Side-chain swaps in a minibinder against a J517_1871 family lipoprotein

The binding site on this J517_1871 family lipoprotein from Enterobacterales poses a problem of mixed chemistry. Tyrosine, tryptophan and leucine side chains lie among glycines and small polar residues, with aspartates in the loops, so a binder has to cover an uneven nonpolar surface while finding partners for the polar groups it buries. The starting design is a helical minibinder of 67 residues. All structures and binding effects described here are computed predictions, not measurements.

Target sequence: MNKVILGLSFLLAGCATDDLLKNDFPSVVEKNAPSNLVGVWTGSTGPYLTTLIIKENGSGLSCYSWNNNNAIGKIKYDGQEIRLQDGSRLQIKNIDELNLIAHAPYYMGADYTFYKDNELKNASPYCEKEISIH

Starting binder sequence: QKNKEYLFAGKSPKEKIIEELSFIILEKIRKELGLDDDDADPLFQPKLFLRIFDIIKAFLQDIFDNQ

Predicted structure:
Amino acid sequence: MNKVILGLSFLLAGCATDDLLKNDFPSVVEKNAPSNLVGVWTGSTGPYLTTLIIKENGSGLSCYSWNNNNAIGKIKYDGQEIRLQDGSRLQIKNIDELNLIAHAPYYMGADYTFYKDNELKNASPYCEKEISIH
Amino acid sequence: QKNKEYLFAGKSPKEKIIEELSFIILEKIRKELGLDDDDADPLFQPKLFLRIFDIIKAFLQDIFDNQ
């Protein structure tokens, strides 16, 4: 057995959870977002430079960018968490005027720090363009 | 590049090394598995790669802490 294949199988076994394959985003009901959450946020999430837009009604967009790997999707704030169209969840740990700290609740999940970026100055070129079209 | 500099802002030298190694390992995994094709489902790939990256980083952190 190739050591690369064995190592990869071990990593994938660590990723295999219900919430990887689960996506209840369509059933999530948006809640109004608190004023300190509303706005545009840019930060590092795993390999991605990620920009989140959160509107007062709790709707919004997420935009991931990593070299040529880009994705944009919808957001819903459910009153506690930021829910993403791919079924991902971000648990809000701390919000102040400049910083949003969110936790990914899956196995070995990380805390992500986002910074207020209402002018899209720190967003990727892809995300700056796609978000500005709205 | 501008995006790379932002990704590492405010991180300790140890954290930067761990994240750079995590990028290298993840990119290798993507290429070995053929997951770098733009035709793949773009909504599913961020969910997958976020998790793989976080697991790689956790393993590297544990290695660096236990030497």
């Amino acid at each position: 057995m190739n050591k690369v294949i064995l190592g990869l199988s071990f990593l994938l076994a660590g990723c295999a959870t219900d919430d990887l394959l689960k996506n209840d985003f369509p059933s999530v009901v948006e809640k109004n977002a608190p004023s300190n959450l509303v706005g545009v946020w840019t930060g590092s999430t795993g390999p991605y430079l990620t920009t989140l837009i959160i509107k007062e009604n709790g709707s919004g967009l997420s935009c991931y960018s990593w070299n040529n790997n880009n994705a944009i999707g919808k957001i819903k704030y459910d009153g506690q968490e930021i829910r993403l169209q791919d079924g991902s969840r971000l648990q809000i740990k701390n919000i102040d005027e400049l910083n949003l700290i969110a936790h990914a609740p899956y196995y070995m999940g990380a805390d992500y720090t986002f910074y207020k970026d209402n002018e899209l100055k720190n967003a990727s070129p892809y995300c700056e363009k796609e978000i500005s079209i709205h | 590049q501008k995006n790379k500099e932002y990704l590492f802002a405010g991180k300790s030298p140890k954290e930067k090394i761990i994240e750079e190694l995590s990028f290298i390992i993840l990119e290798k995994i993507r290429k070995e598995l053929g997951l770098d094709d733009d035709d793949a489902d773009p909504l599913f790939q961020p969910k997958l790669f976020l998790r793989i990256f976080d697991i790689i980083k956790a393993f590297l952190q544990d290695i660096f802490d236990n030497q």

Binder helix 1 lies against target T42, S44 and L49, and helix 2 against target P47 and W66. Helix 3 spans a broad surface that includes target L20, Y48, Y64 and Y106. Each mutant is made from the best design so far and compared with it.

The F49M/D54N mutant is predicted to be neutral and is not kept. Methionine touches target Y48 and W66 as the phenylalanine does. Asparagine preserves the aspartate's hydrogen bonds to target Y106 and Y112, though not the one to the A110 backbone, suggesting that the two tyrosines can accept an uncharged partner.

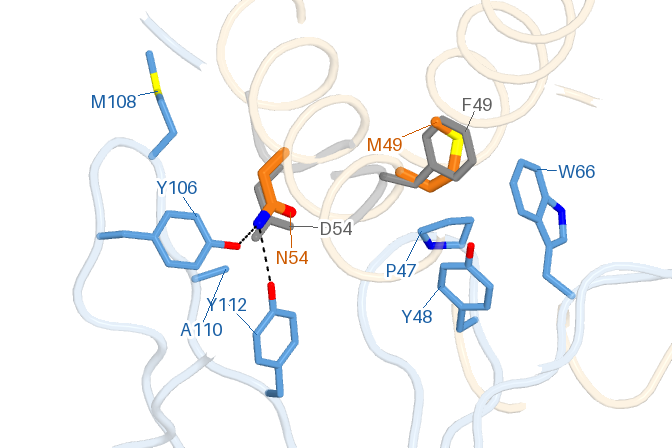
F49M/D54N near target Y48, W66, Y106 and Y112, with old side chains in gray, new ones in orange and target residues in blue. Each close-up shows one of several predicted models, with close polar atoms joined by dashes; the text follows the consensus of the predictions, so the two can differ.

With F59Y, the modelled interaction is essentially unchanged, and the starting design stays. Neither ring makes a lasting target contact from this helix 3 position, so the added hydroxyl appears to have nothing to engage.

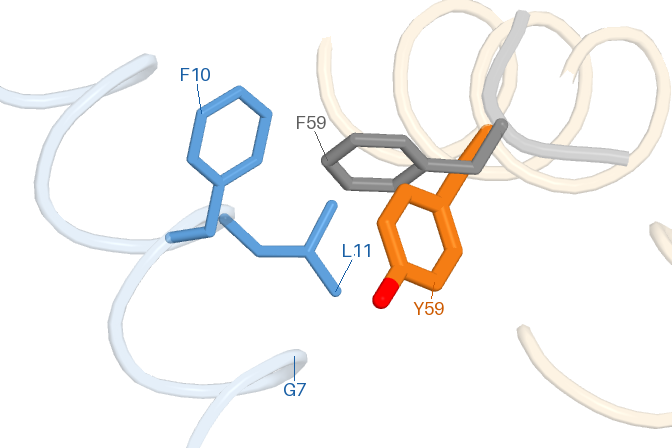
F59Y with target G7, F10 and L11.

L7F, in helix 1, is about as likely to bind as the starting design, by the model, and is set aside. Leucine rests against target S44 and L49, whereas phenylalanine reaches T42, G43, L49 and Y115. The wider footprint brings no net benefit, perhaps because binder N3 and D54 give up contacts elsewhere.

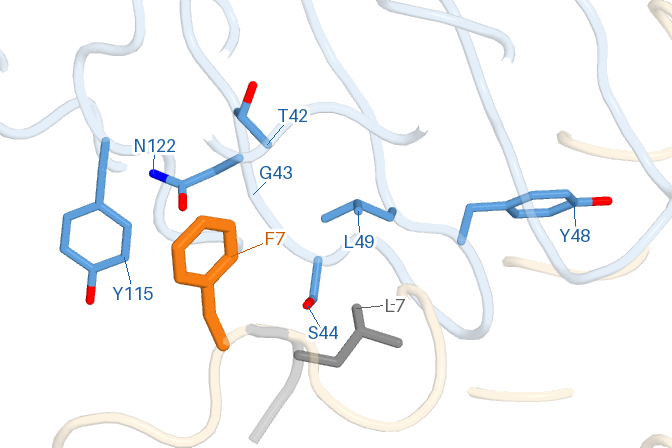
L7F with target T42, G43, S44, L49 and Y115.

Q45N/K47L is predicted to weaken binding and is dropped. Binder Q45 only grazes the target, but K47 hydrogen-bonds to the backbone of target D19, L20 and K22 and lies against D86. A leucine side chain cannot make such bonds. This is a plausible cause, although the swaps are not separated and the mutant cannot be placed reliably on the target.

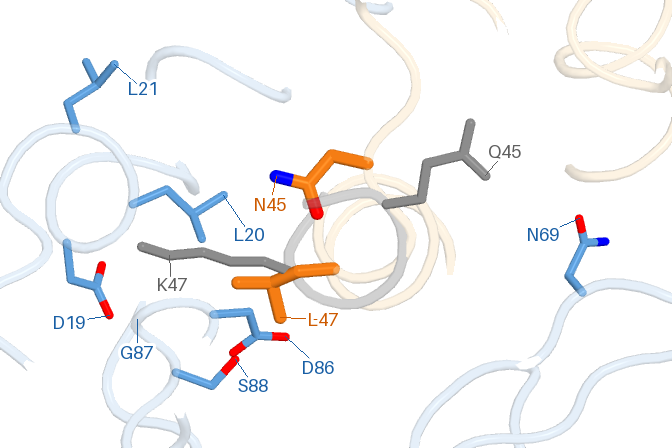
Q45N/K47L with target D19, L20, N69 and D86.

The Y6N/R51Y/F53L mutant is less likely to bind, by the model, and is discarded. In the starting design, binder Y6 meets target T42, L49 and N122, binder R51 forms a salt bridge with target D19, and binder F53 covers target G46 and P47. Losing either ring or the charge could matter, but the new binding geometry is too uncertain to tell.

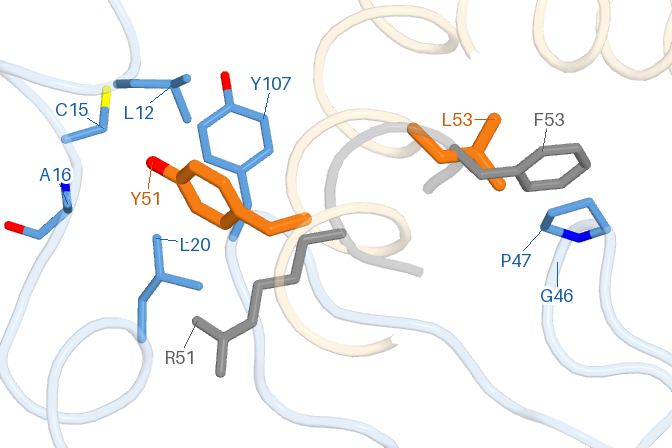
R51Y and F53L with target L20, G46, P47 and Y107.

Y6M is predicted to strengthen binding and becomes the best design so far. Methionine gives up the tyrosine's hydrogen bond to the target T42 backbone, but still touches T42, L49 and N122 and adds Y115. Nearby, binder K11 and the backbone of binder L7 gain hydrogen bonds to target S44, and binder A9 meets target Y115. A flexible nonpolar side chain may let this segment settle more closely against the target.

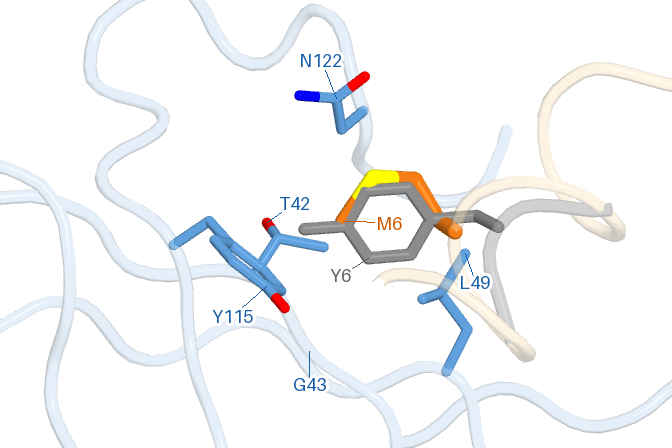
Y6M with target T42, L49, Y115 and N122.

With M6S/L50N/F53I, the modelled interaction gets much weaker, so the Y6M design stands. The mutant has no dependable bound structure, and any explanation rests on the parent. Serine is probably too short to replace the methionine, asparagine puts a polar amide where binder L50 meets target T45, Y48 and Y64, and isoleucine removes the ring over target G46 and P47.

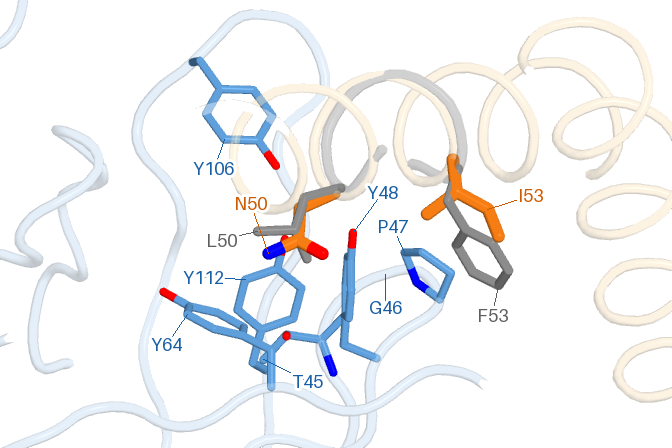
L50N and F53I with target T45, G46, P47, Y48 and Y64.

K2L/R51Y/F53I is predicted to be deleterious and is not carried forward. Binder K2 hardly reaches the target, so the likelier causes are loss of the arginine that pairs with target D19 and of the ring on target G46 and P47. The model does not settle on a clear complex, leaving the new contacts unknown.

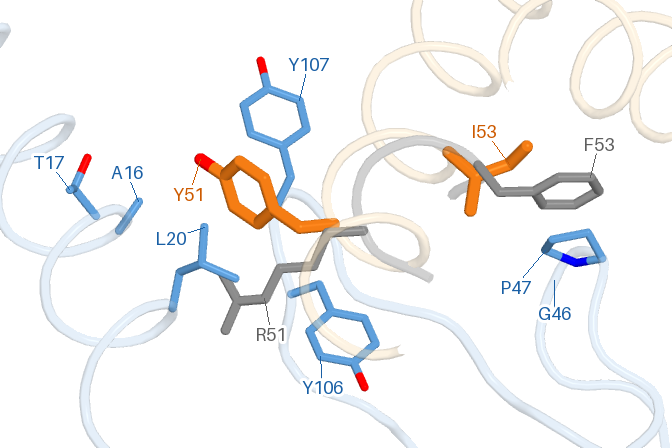
R51Y and F53I with target L20, G46, P47 and Y106.

The helix 2 mutant L26Y/R30I is predicted to be neutral, and neither swap is kept. Tyrosine takes over the leucine's contacts with target P47 and W66. Isoleucine loses both the arginine's packing against target W66 and its hydrogen bond to N69. Either those contacts contribute little, or the tyrosine and small adjustments elsewhere offset their loss.

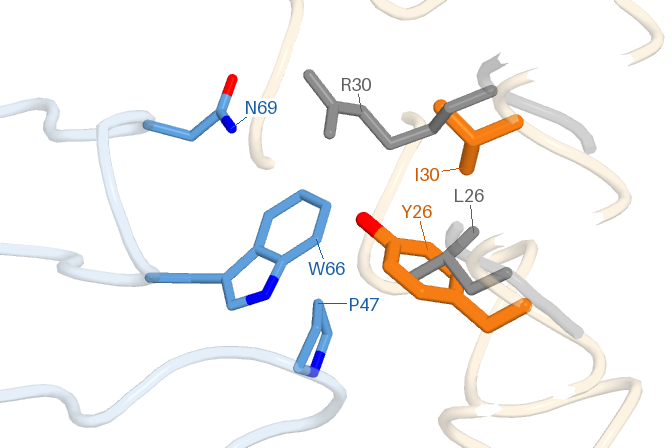
L26Y/R30I with target P47, W66 and N69.

F44I leaves the modelled interaction about as strong as before, and the Y6M design remains the reference. The phenylalanine touches target L20, while the shorter isoleucine finds no consistent partner. This contact therefore seems to carry little weight.

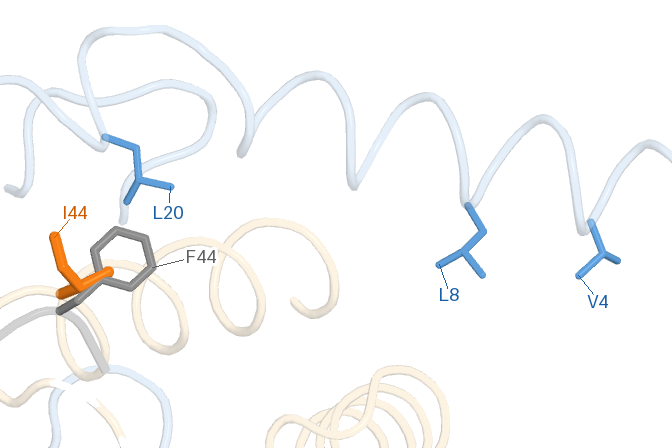
F44I with target V4, L8 and L20.

The K2N/P46A mutant is far more likely to bind, by the model, and both swaps join Y6M in the best design so far. Binder position 2 has little or no target contact in either form. Alanine at 46 keeps the proline's contacts with target Y48 and Y64 but leaves A71, which binder P42 and L43 now cover, with L43 also reaching target Y64. Replacing proline restores a backbone NH and removes a rigid ring, which may help helix 3 seat itself, although neither swap is tested alone.

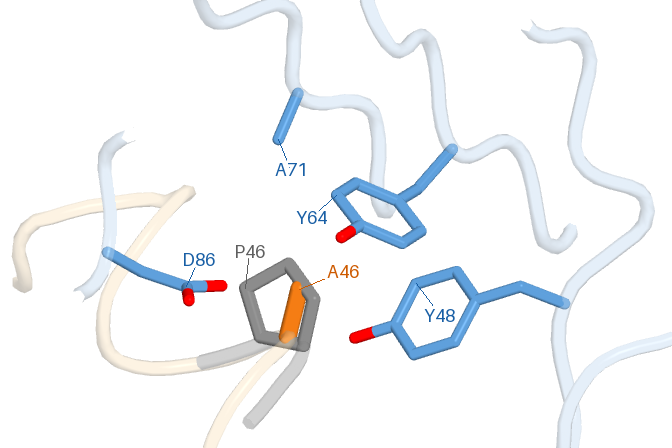
P46A with target Y48, Y64, A71 and D86.

E27A/F53H is predicted to weaken binding greatly and is rejected. Alanine retains only a glancing contact with target W66, where the glutamate packs steadily. Histidine still lies over target G46 and P47, but its smaller, more polar ring may suit that surface less well. Binder L7 and A9 also lose their contacts with target L49 and Y115, respectively, so the cost may be spread across the interface.

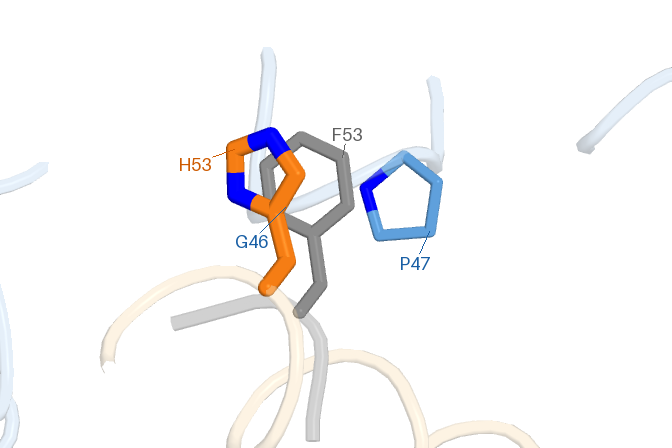
F53H with target G46 and P47.

The single swap F49L is predicted to be deleterious, so the phenylalanine stays. Its ring rests against target Y48 and W66, which leucine merely brushes. Methionine reaches both in the earlier neutral double mutant, suggesting that reach matters here more than aromaticity itself.

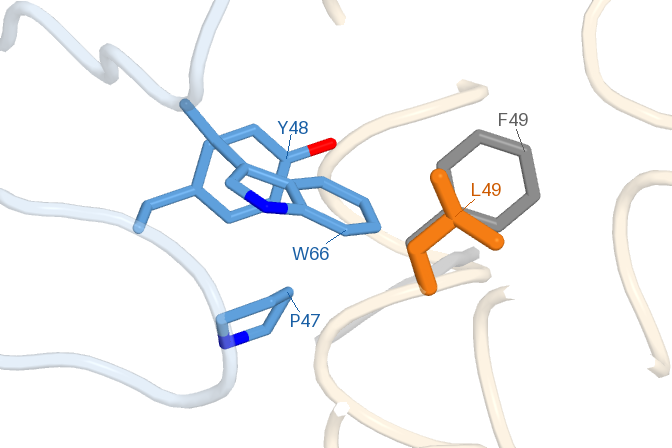
F49L with target P47, Y48 and W66.

With L33F/K47H/L50I, the modelled interaction gets stronger, and this mutant becomes the best design so far. Histidine gives up the lysine's hydrogen bonds to the backbone of target L20 and K22, keeps the one to the D86 backbone, and adds packing against D19, G87 and S88. Isoleucine holds the leucine's contacts with target T45 and Y48 and adds G46 and Y64. Binder F33 has no persistent target contact, so a closer fit at positions 47 and 50 is the likelier explanation, though the individual contributions are unresolved.

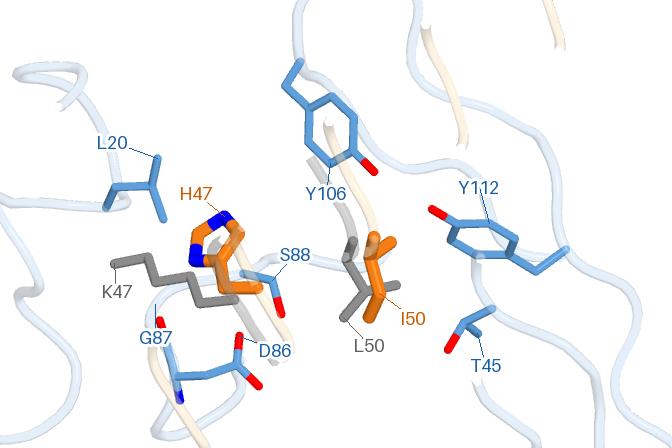
K47H and L50I with target L20, T45, D86, G87 and S88.

E27P/F33L is less likely to bind, by the model, and is not retained. The restored leucine touches target S9 and L12, but proline loses the glutamate's contact with target W66, and binder R30 lets go of target W66 and N69. Proline may distort helix 2, although the reversal at position 33 could also contribute.

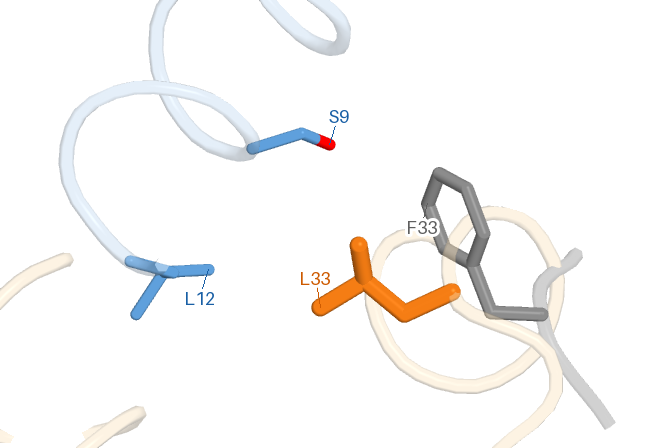
F33L with target S9 and L12.

E19G is predicted to weaken binding, and the glutamate is kept. Neither residue makes a stable target contact, so direct contacts do not explain the result. The binder shifts on the target, however: its L43 leaves target D86, and its H47 trades packing against target G87 and S88 for a hydrogen bond to S88. Glycine favors helices poorly and may loosen helix 2 enough to affect the rest of the binder.

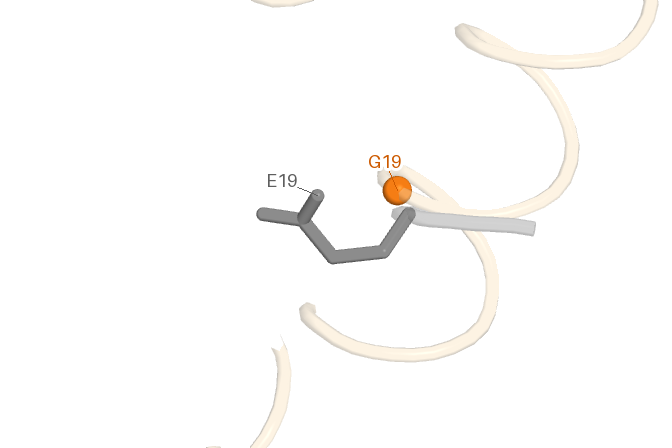
E19G, with no target residue close enough to be drawn.

The I50N/I52W/F53S mutant is predicted to be strongly deleterious and is discarded. Polar side chains replace binder I50 and F53, which together cover target T45 through Y48, while a bulky tryptophan replaces a residue that only skims target L11. No reliable bound arrangement emerges, but loss of this nonpolar cover would fit the earlier mutants that carry N50 or lack F53.

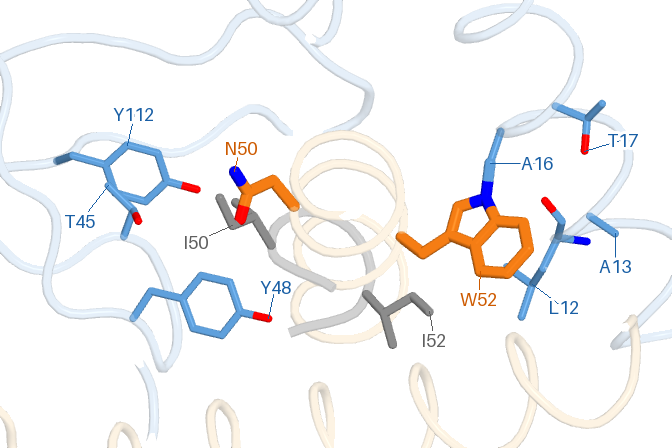
I50N and I52W with target L12, A16, T45, Y48 and Y112.

The best design overall is K2N/Y6M/L33F/P46A/K47H/L50I. By the model, it is far more likely to bind than the starting design, and its interface is predicted with confidence.

Final binder sequence: QNNKEMLFAGKSPKEKIIEELSFIILEKIRKEFGLDDDDADPLFQAHLFIRIFDIIKAFLQDIFDNQ

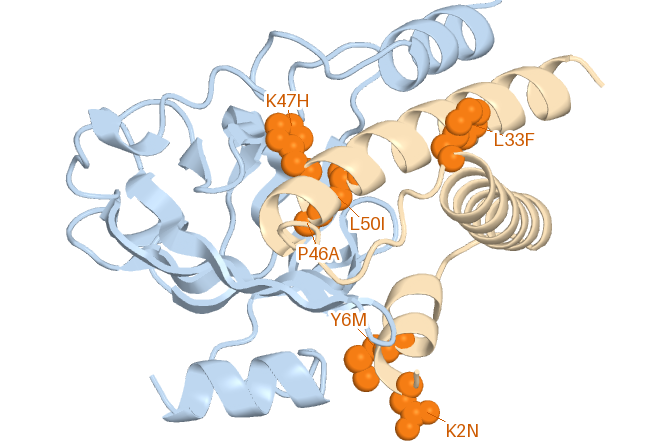
The whole final complex, with the target in pale blue, the binder in pale orange and side chains that differ from the start as orange spheres.

The predictions favor a binder whose helix 3 lays nonpolar side chains across target T45 through Y48 and Y64. That means a long side chain such as phenylalanine at binder position 49, isoleucine or leucine at 50, and phenylalanine at 53. Every mutant lacking F53 is predicted to bind less well, although each also carries other swaps. Alanine at binder position 46, with P42 and L43 against target A71, accompanies the largest predicted gain.

Around this core, the model favors histidine at binder position 47 against the target D86 loop, arginine at 51 near target D18 and D19, and a hydrogen-bonding side chain at 54 for target Y106 and Y112. It prefers methionine to tyrosine at binder position 6, while binder F23, L26 and E27 cover target W66. Binder positions 7, 44 and 59 tolerate the swaps tried. The predictions argue against leucine at binder position 49 and glycine at 19 and, with the lesser certainty of combined swaps, against leucine at 47, tyrosine at 51, alanine or proline at 27, and small polar side chains at 6, 50 and 53.